Interviewer: The target is a DUF7352 domain-containing protein from unclassified Caudoviricetes, possibly just one domain of it: MITIWKYTVPVTDSTGFIVKDAKLICVLSAALTPNTDPRKHEIDIWVVVDRSQITEPLTVPIEIRGTGNPLFEVGDFIGTVRDGDFLVWHVFTGADFKGWKVANYG

The starting design is a 93-residue minibinder: MRKKREIIFLLFGIENVDELIKKLKKKARELVKPDDEVHVIALSPDQDLSDLGIDPKEANVYMMRIEDGEISIGGVRYTEESALKLAEEFLKN

The predicted pose of the binder on its target:
Amino acid sequence: MITIWKYTVPVTDSTGFIVKDAKLICVLSAALTPNTDPRKHEIDIWVVVDRSQITEPLTVPIEIRGTGNPLFEVGDFIGTVRDGDFLVWHVFTGADFKGWKVANYG
Amino acid sequence: MRKKREIIFLLFGIENVDELIKKLKKKARELVKPDDEVHVIALSPDQDLSDLGIDPKEANVYMMRIEDGEISIGGVRYTEESALKLAEEFLKN
Repeated sequence: MITIWKYTVPVTDSTGFIVKDAKLICVLSAALTPNTDPRKHEIDIWVVVDRSQITEPLTVPIEIRGTGNPLFEVGDFIGTVRDGDFLVWHVFTGADFKGWKVANYG
Repeated sequence: MRKKREIIFLLFGIENVDELIKKLKKKARELVKPDDEVHVIALSPDQDLSDLGIDPKEANVYMMRIEDGEISIGGVRYTEESALKLAEEFLKN
């Protein structure tokens, strides 16, 4: 069964999540995680998974960069997220995690 | 049929974690095999990884090794010394 899962990551330079109990098909999008604490900075990331295929746990590395920061060691671009009035985060997969932003609806 | 060995450091709730990530990446590169895949990432404590033996209340630096479908995990409460020692112990065996 093909479905969409959500993962929440902290806003740090190198972060990520682990996909288990399904096969990762693709990475969809990112958005700021709603939070009542304005000092808590998190990003939601949505993925497409196939629950009919169970593989070993897969680490999905995520790299987050502010506007104007050097852009090294990044993979596929996921999206740009506004965090209040003054902060903007650009979200990527890790450098060795490419080819996952293509929309494959298999 | 054989996959590369994966080495993943999982870091939970560590202040100013970016400097630790840089140090752990450097240490891992000194100890891993050339074909190893290495990740050092900060995670949300809200992701439930208890079925892998990961509990952020018990330890906040974990190292996971995945090799030929076999998963090995060790964890420590963070100090810079304990995190680097965990890396040495896990990567040498």

Where do they meet?

Designer: The binder's second strand pairs with the target strand running from Ser14 to Gly16. Its first helix lies by target Thr12 and Asp13, a loop reaches target Tyr7, Ile18 and Lys20, and its sheet covers target Pro57, Thr59 and Pro61. All structures and binding effects here are computed, not measured.

Interviewer: What does A42D do to the starting design, our first parent?

Designer: Predicted binding is sharply reduced. Binder Ala42, in the second strand, rests against target Thr12 while its backbone hydrogen bonds to Ser14, Thr15 and Gly16. The mutant cannot be placed reliably on the target, so the cause is unclear.

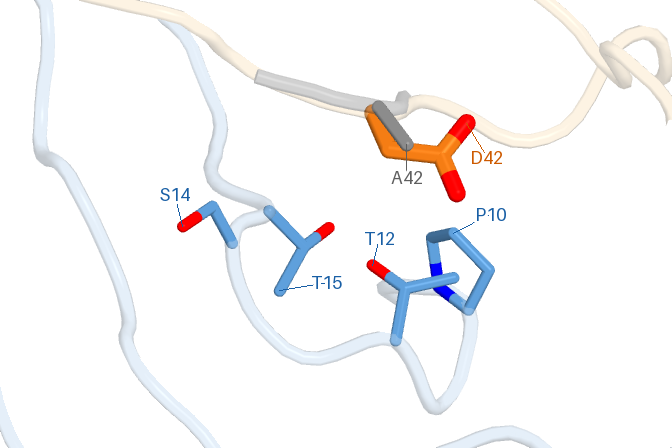
A42D overlaid on the parent's pose, with the old side chain gray, the new one orange, and target Pro10, Thr12, Ser14 and Thr15 blue. Only one of the repeated predictions is pictured each time, with dashes for its possible hydrogen bonds; the description keeps to bonds found in a majority of the models.

Interviewer: And H39R, in the same strand?

Designer: It is disfavored by the calculation. Binder His39 touches target Thr59 and Pro61, whereas arginine keeps only Pro61, and binder Ala42 loses target Thr12. Gains elsewhere, including a salt bridge from binder Lys25 to target Glu73, apparently don't compensate.

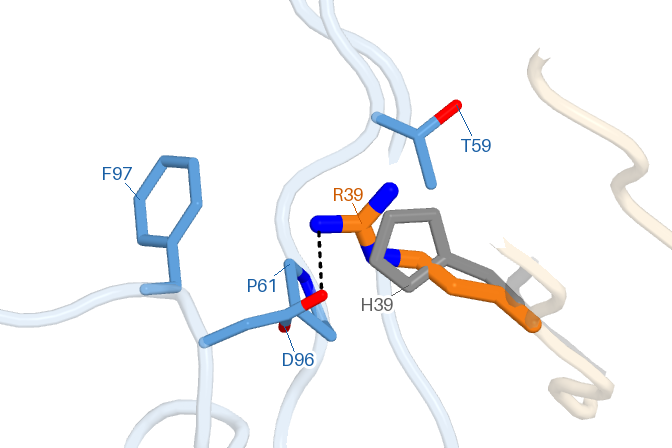
H39R with target Thr59, Pro61, Asp96 and Phe97.

Interviewer: How does Q47M fare?

Designer: This mutant is expected to be a much weaker binder. Gln47, in the binder's loop, lies against target Tyr7 and hydrogen bonds to the backbone of Ile18. Methionine has similar length but no amide to make that bond, which may be why no dependable complex emerges.

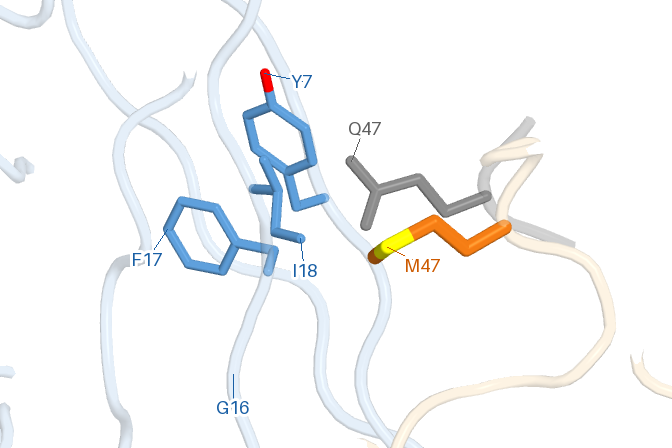
Q47M with target Tyr7, Gly16, Phe17 and Ile18.

Interviewer: What about L49M, further along that loop?

Designer: Predicted binding falls steeply. Binder Leu49 nestles against target Ile18 and Lys20, and with methionine the binding arrangement becomes uncertain. Both are hydrophobic, so leucine's branched shape may be what matters.

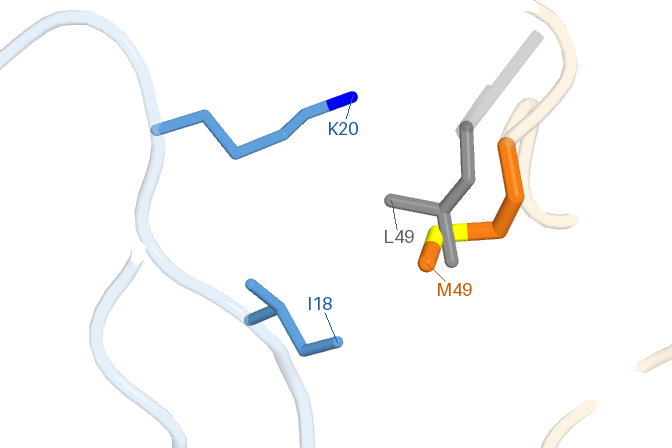
L49M with target Ile18 and Lys20.

Interviewer: What happens with A42D+S44L?

Designer: The calculation strongly disfavors the pair. In the parent, binder Ala42 pairs with the target strand, and loop residue Ser44 only grazes target Thr8, Pro10 and Glu42. The mutant has no trustworthy placement, as with A42D alone, so it says little about leucine.

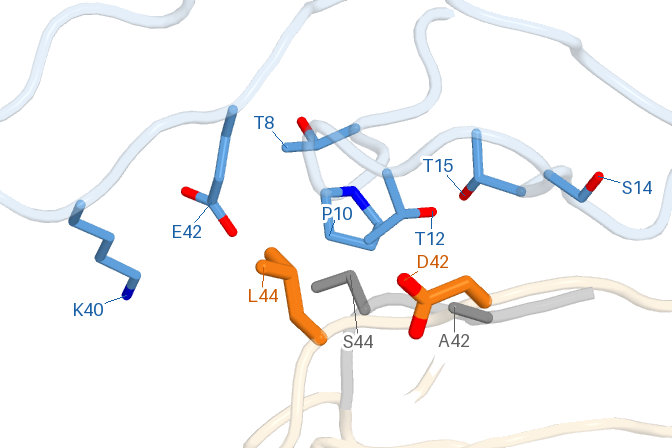
A42D+S44L overlaid on the parent's pose, with target residues including Thr8, Pro10, Thr12 and Glu42.

Interviewer: And D18H+A42D?

Designer: Predicted binding is again greatly reduced, and the starting design remains the parent. Asp18, in the binder's first helix, hydrogen bonds to the backbone of target Asp13, close to its negative charge. Histidine could ease that repulsion, but there is no reliable structure in which to judge it.

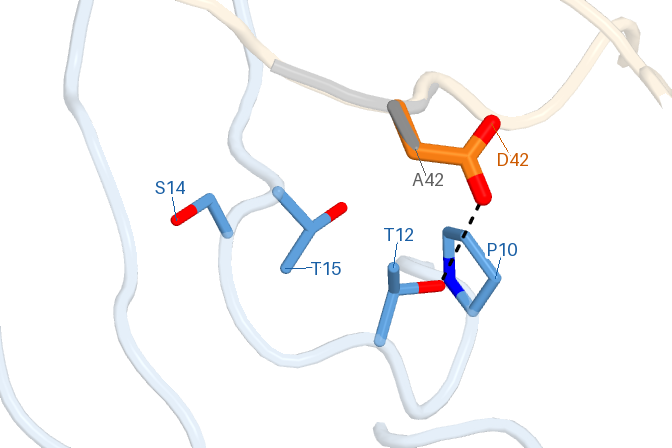
A42D in the D18H+A42D mutant, with target Pro10, Thr12, Ser14 and Thr15.

Interviewer: What does I8T+A42D give?

Designer: Predicted binding is improved, and this mutant becomes the parent. In the binder's first strand, Thr8 keeps isoleucine's contact with target Thr59 and adds a hydrogen bond to it. Binder Asp42 loses the backbone bond to target Gly16, but touches Pro10 and hydrogen bonds to Thr12. Binder Lys25 also gains a salt bridge with target Glu73.

Since A42D alone is strongly disfavored, I8T makes the difference here, perhaps by anchoring the sheet so that aspartate can settle. Whether I8T would help alone is unknown.

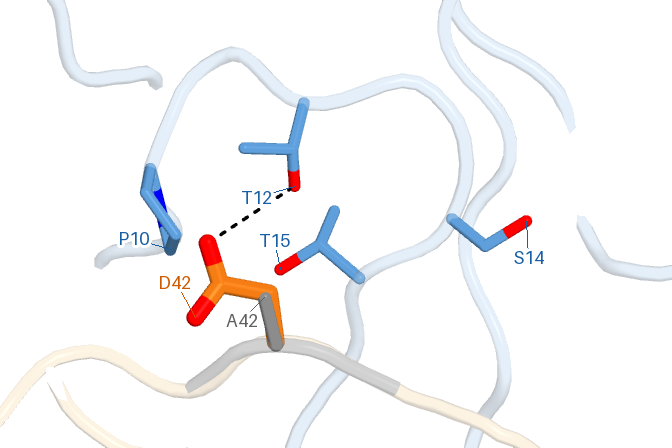
A42D in the I8T+A42D mutant, with target Pro10, Thr12, Ser14 and Thr15.

Interviewer: How does this parent respond to H39D?

Designer: A far weaker binder is expected. The binder's His39 ring lies over target Thr59 and Pro61, while the aspartate mutant finds no convincing fit. With arginine also disfavored, I infer that this patch suits a largely neutral ring better than a charge of either sign.

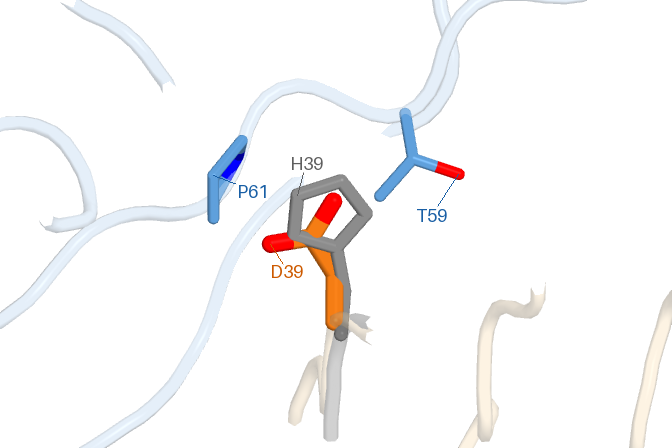
H39D overlaid on the parent's pose, with target Thr59 and Pro61.

Interviewer: What is the effect of Q47D?

Designer: It is heavily disfavored in the prediction. Binder Gln47 now touches target Tyr7 and Ile18, still bonding to the Ile18 backbone. The mutant's placement is uncertain, but aspartate is shorter and its charged group cannot donate a hydrogen bond, so it probably cannot fill that role.

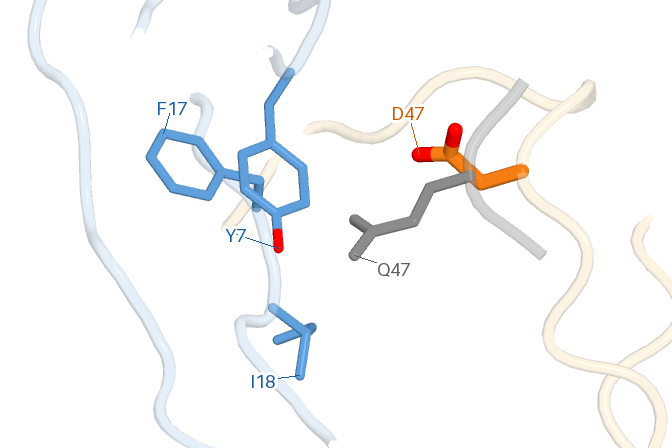
Q47D overlaid on the parent's pose, with target Tyr7, Phe17 and Ile18.

Interviewer: And Q47K?

Designer: Predicted binding drops sharply here too, with no well-defined complex. Lysine has the length to reach target Ile18, but brings a charged amine instead of a neutral amide. Together, the methionine, aspartate and lysine mutants suggest that both glutamine's reach and its hydrogen bonding matter.

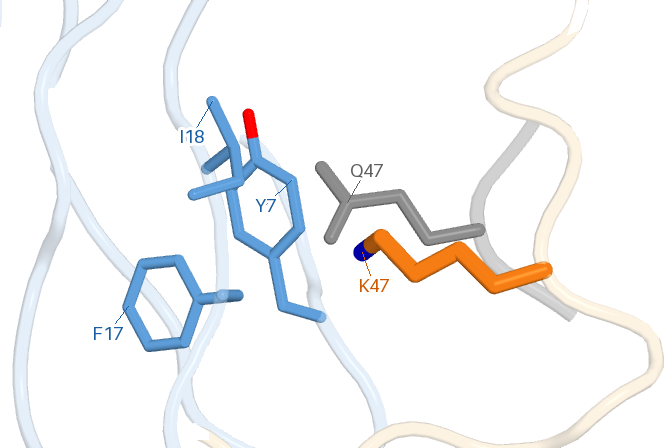
Q47K overlaid on the parent's pose, with target Tyr7, Phe17 and Ile18.

Interviewer: What about I66T, in the binder's third strand?

Designer: It is expected to bind much more weakly. Binder Ile66 leans on target Pro57, whereas the smaller, polar threonine makes no lasting contact. The binder shifts, and its Asp18, Asp42 and Gln47 lose interactions with target Asp13, Pro10 and Tyr7, respectively. This hydrophobic contact may therefore help position distant parts of the interface.

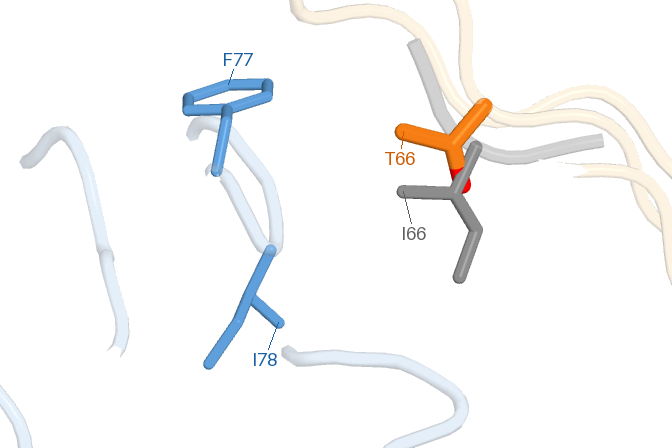
I66T with the parent overlaid on the mutant's pose, showing target Phe77 and Ile78.

Interviewer: How does L49Y compare with the parent?

Designer: Predicted binding is reduced. Leucine fits against target Ile18 and Lys20, but tyrosine merely brushes Ile18. Binder Gln47 gains a bond to the backbone of target Thr8, while interactions with target Tyr7, Pro10 and Asp13 are lost. As with methionine, the shape seems a poorer match.

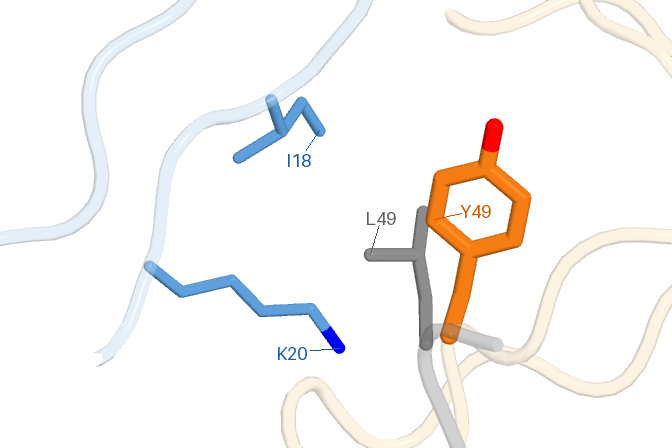
L49Y with target Ile18 and Lys20.

Interviewer: What does D18H do in this background?

Designer: It is favored by the calculation and joins I8T and A42D in the parent. Binder Asp18 bonds to the backbone of target Asp13 at the cost of bringing like charges together. His18 touches and hydrogen bonds to Asp13 without that repulsion, which probably explains the gain. The earlier D18H+A42D mutant, lacking I8T, shows no such benefit.

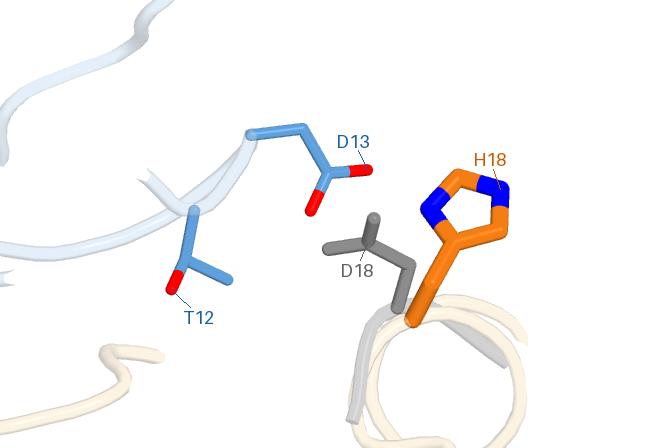
D18H with target Thr12 and Asp13.

Interviewer: And D42Q+S44N?

Designer: Predicted binding is essentially unchanged, so the parent stays. Binder Gln42 keeps the backbone bonds to target Ser14 and Thr15 but gives up aspartate's contacts with Pro10 and Thr12. Binder Asn44 goes beyond serine's light touch, hydrogen bonding to target Glu42 and the backbone of target Thr8. Gains and losses may cancel, though neither mutation is seen alone.

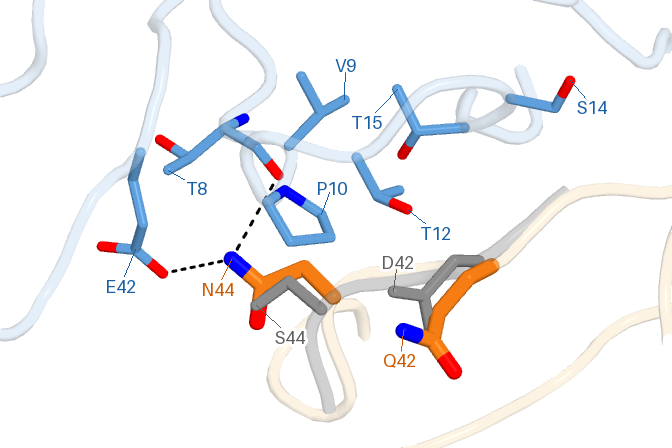
D42Q+S44N with target residues including Thr8, Pro10, Thr12 and Glu42.

Interviewer: What comes of T8W?

Designer: The calculation disfavors it by a wide margin. Binder Thr8 touches and hydrogen bonds to target Thr59, and the tryptophan mutant has no credible docked arrangement. Losing the hydroxyl, adding a bulky ring, or both could be responsible.

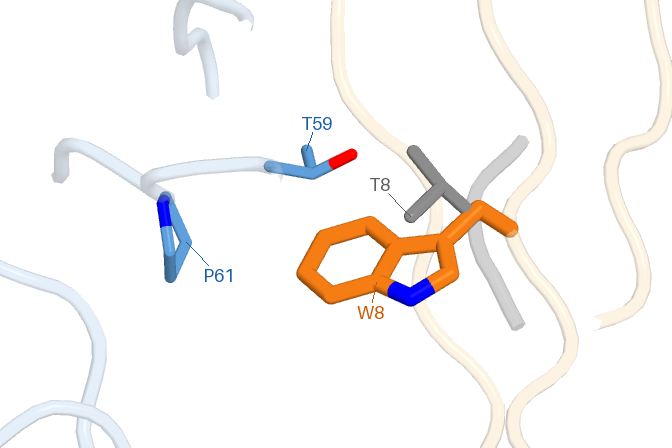
T8W with target Thr59 and Pro61.

Interviewer: How about E6R+R29L?

Designer: Predicted binding is much reduced. Glu6, in the binder's first strand, only skims target Pro57, Leu58 and Thr59, while Arg6 forms a salt bridge with target Glu56. In the first helix, however, Leu29 loses Arg29's bridge to target Glu73, and binder Asp42 also lets go of target Thr12. The blame can't be assigned to either mutation.

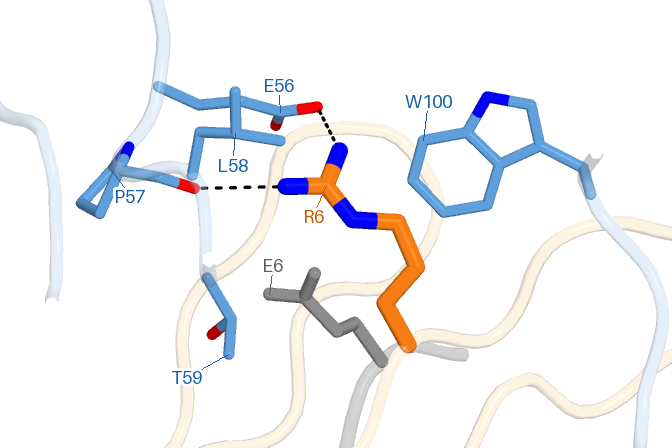
E6R in the E6R+R29L mutant, with target Glu56, Pro57, Leu58, Thr59 and Trp100.

Interviewer: And E6R+L10Y?

Designer: This is also expected to be a far weaker binder. Binder Arg6 again bridges to target Glu56, and Tyr10, on the same strand, keeps leucine's contact with target Ile18 while bonding to Thr59. Yet binder Lys25, His39 and Gln47 lose interactions with target Ser14, Thr59 and Phe17, respectively. New contacts may come at the expense of existing ones. E6R is common to both pairs, but is never isolated.

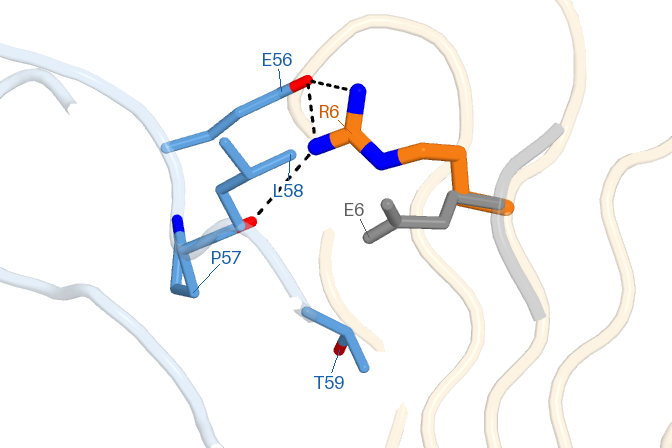
E6R in the E6R+L10Y mutant, with target Glu56, Pro57, Leu58 and Thr59.

Interviewer: What does S44L do to this parent?

Designer: Predicted binding is improved, and the mutation is kept. Where binder Ser44 hardly reaches the target, leucine sits against target Thr8, Val9, Pro10 and Glu42. Filling that space with a larger nonpolar side chain plausibly outweighs the lost contact between binder Gln47 and target Phe17.

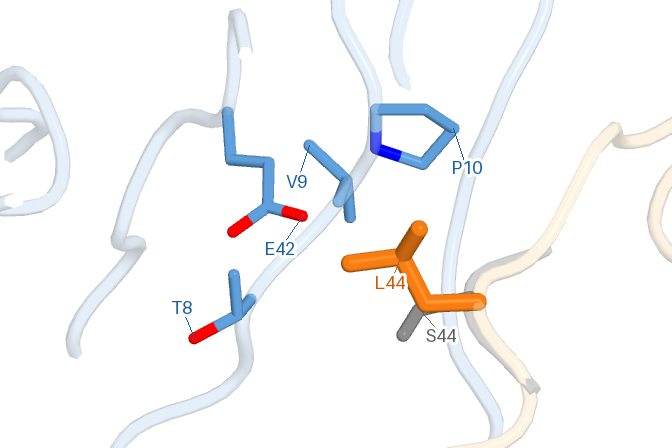
S44L with target Thr8, Val9, Pro10 and Glu42.

Interviewer: Which design comes out best overall?

Designer: The one carrying I8T+D18H+A42D+S44L, which has a confidently modelled interface and is expected to be a much stronger binder than the start: MRKKREITFLLFGIENVHELIKKLKKKARELVKPDDEVHVIDLLPDQDLSDLGIDPKEANVYMMRIEDGEISIGGVRYTEESALKLAEEFLKN

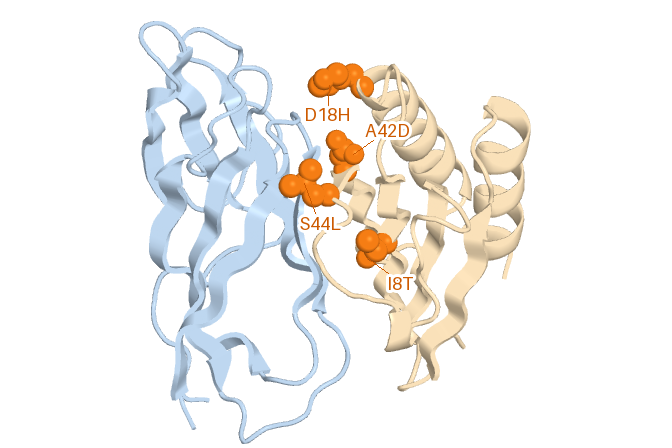
The final complex, with the target pale blue, the binder pale orange, and side chains that differ from the start as orange spheres.

Interviewer: So what does this target want from a binder?

Designer: The predictions favor a strand bonded along target Ser14 and Thr15, supported by well-matched polar groups. On the binder, that means a small hydroxyl side chain at 8 for target Thr59, histidine rather than an acid at 18 beside target Asp13, and glutamine at 47 for the target's Ile18 backbone. Aspartate at 42 appears in favored designs only alongside binder Thr8, and glutamine there does about as well when paired with Asn44.

They also favor close packing: leucine at 44 over target Val9 and Pro10, leucine at 49 against target Ile18 and Lys20, isoleucine at 66 on target Pro57, and histidine at 39 across target Thr59 and Pro61.

They argue against charge at binder position 39, a bulky ring at 8, replacing the amide at 47, reshaping 49, or a small polar residue at 66. Both pairs containing Arg6 are disfavored despite a new salt bridge, so an added contact should be weighed against what the rest of the interface loses.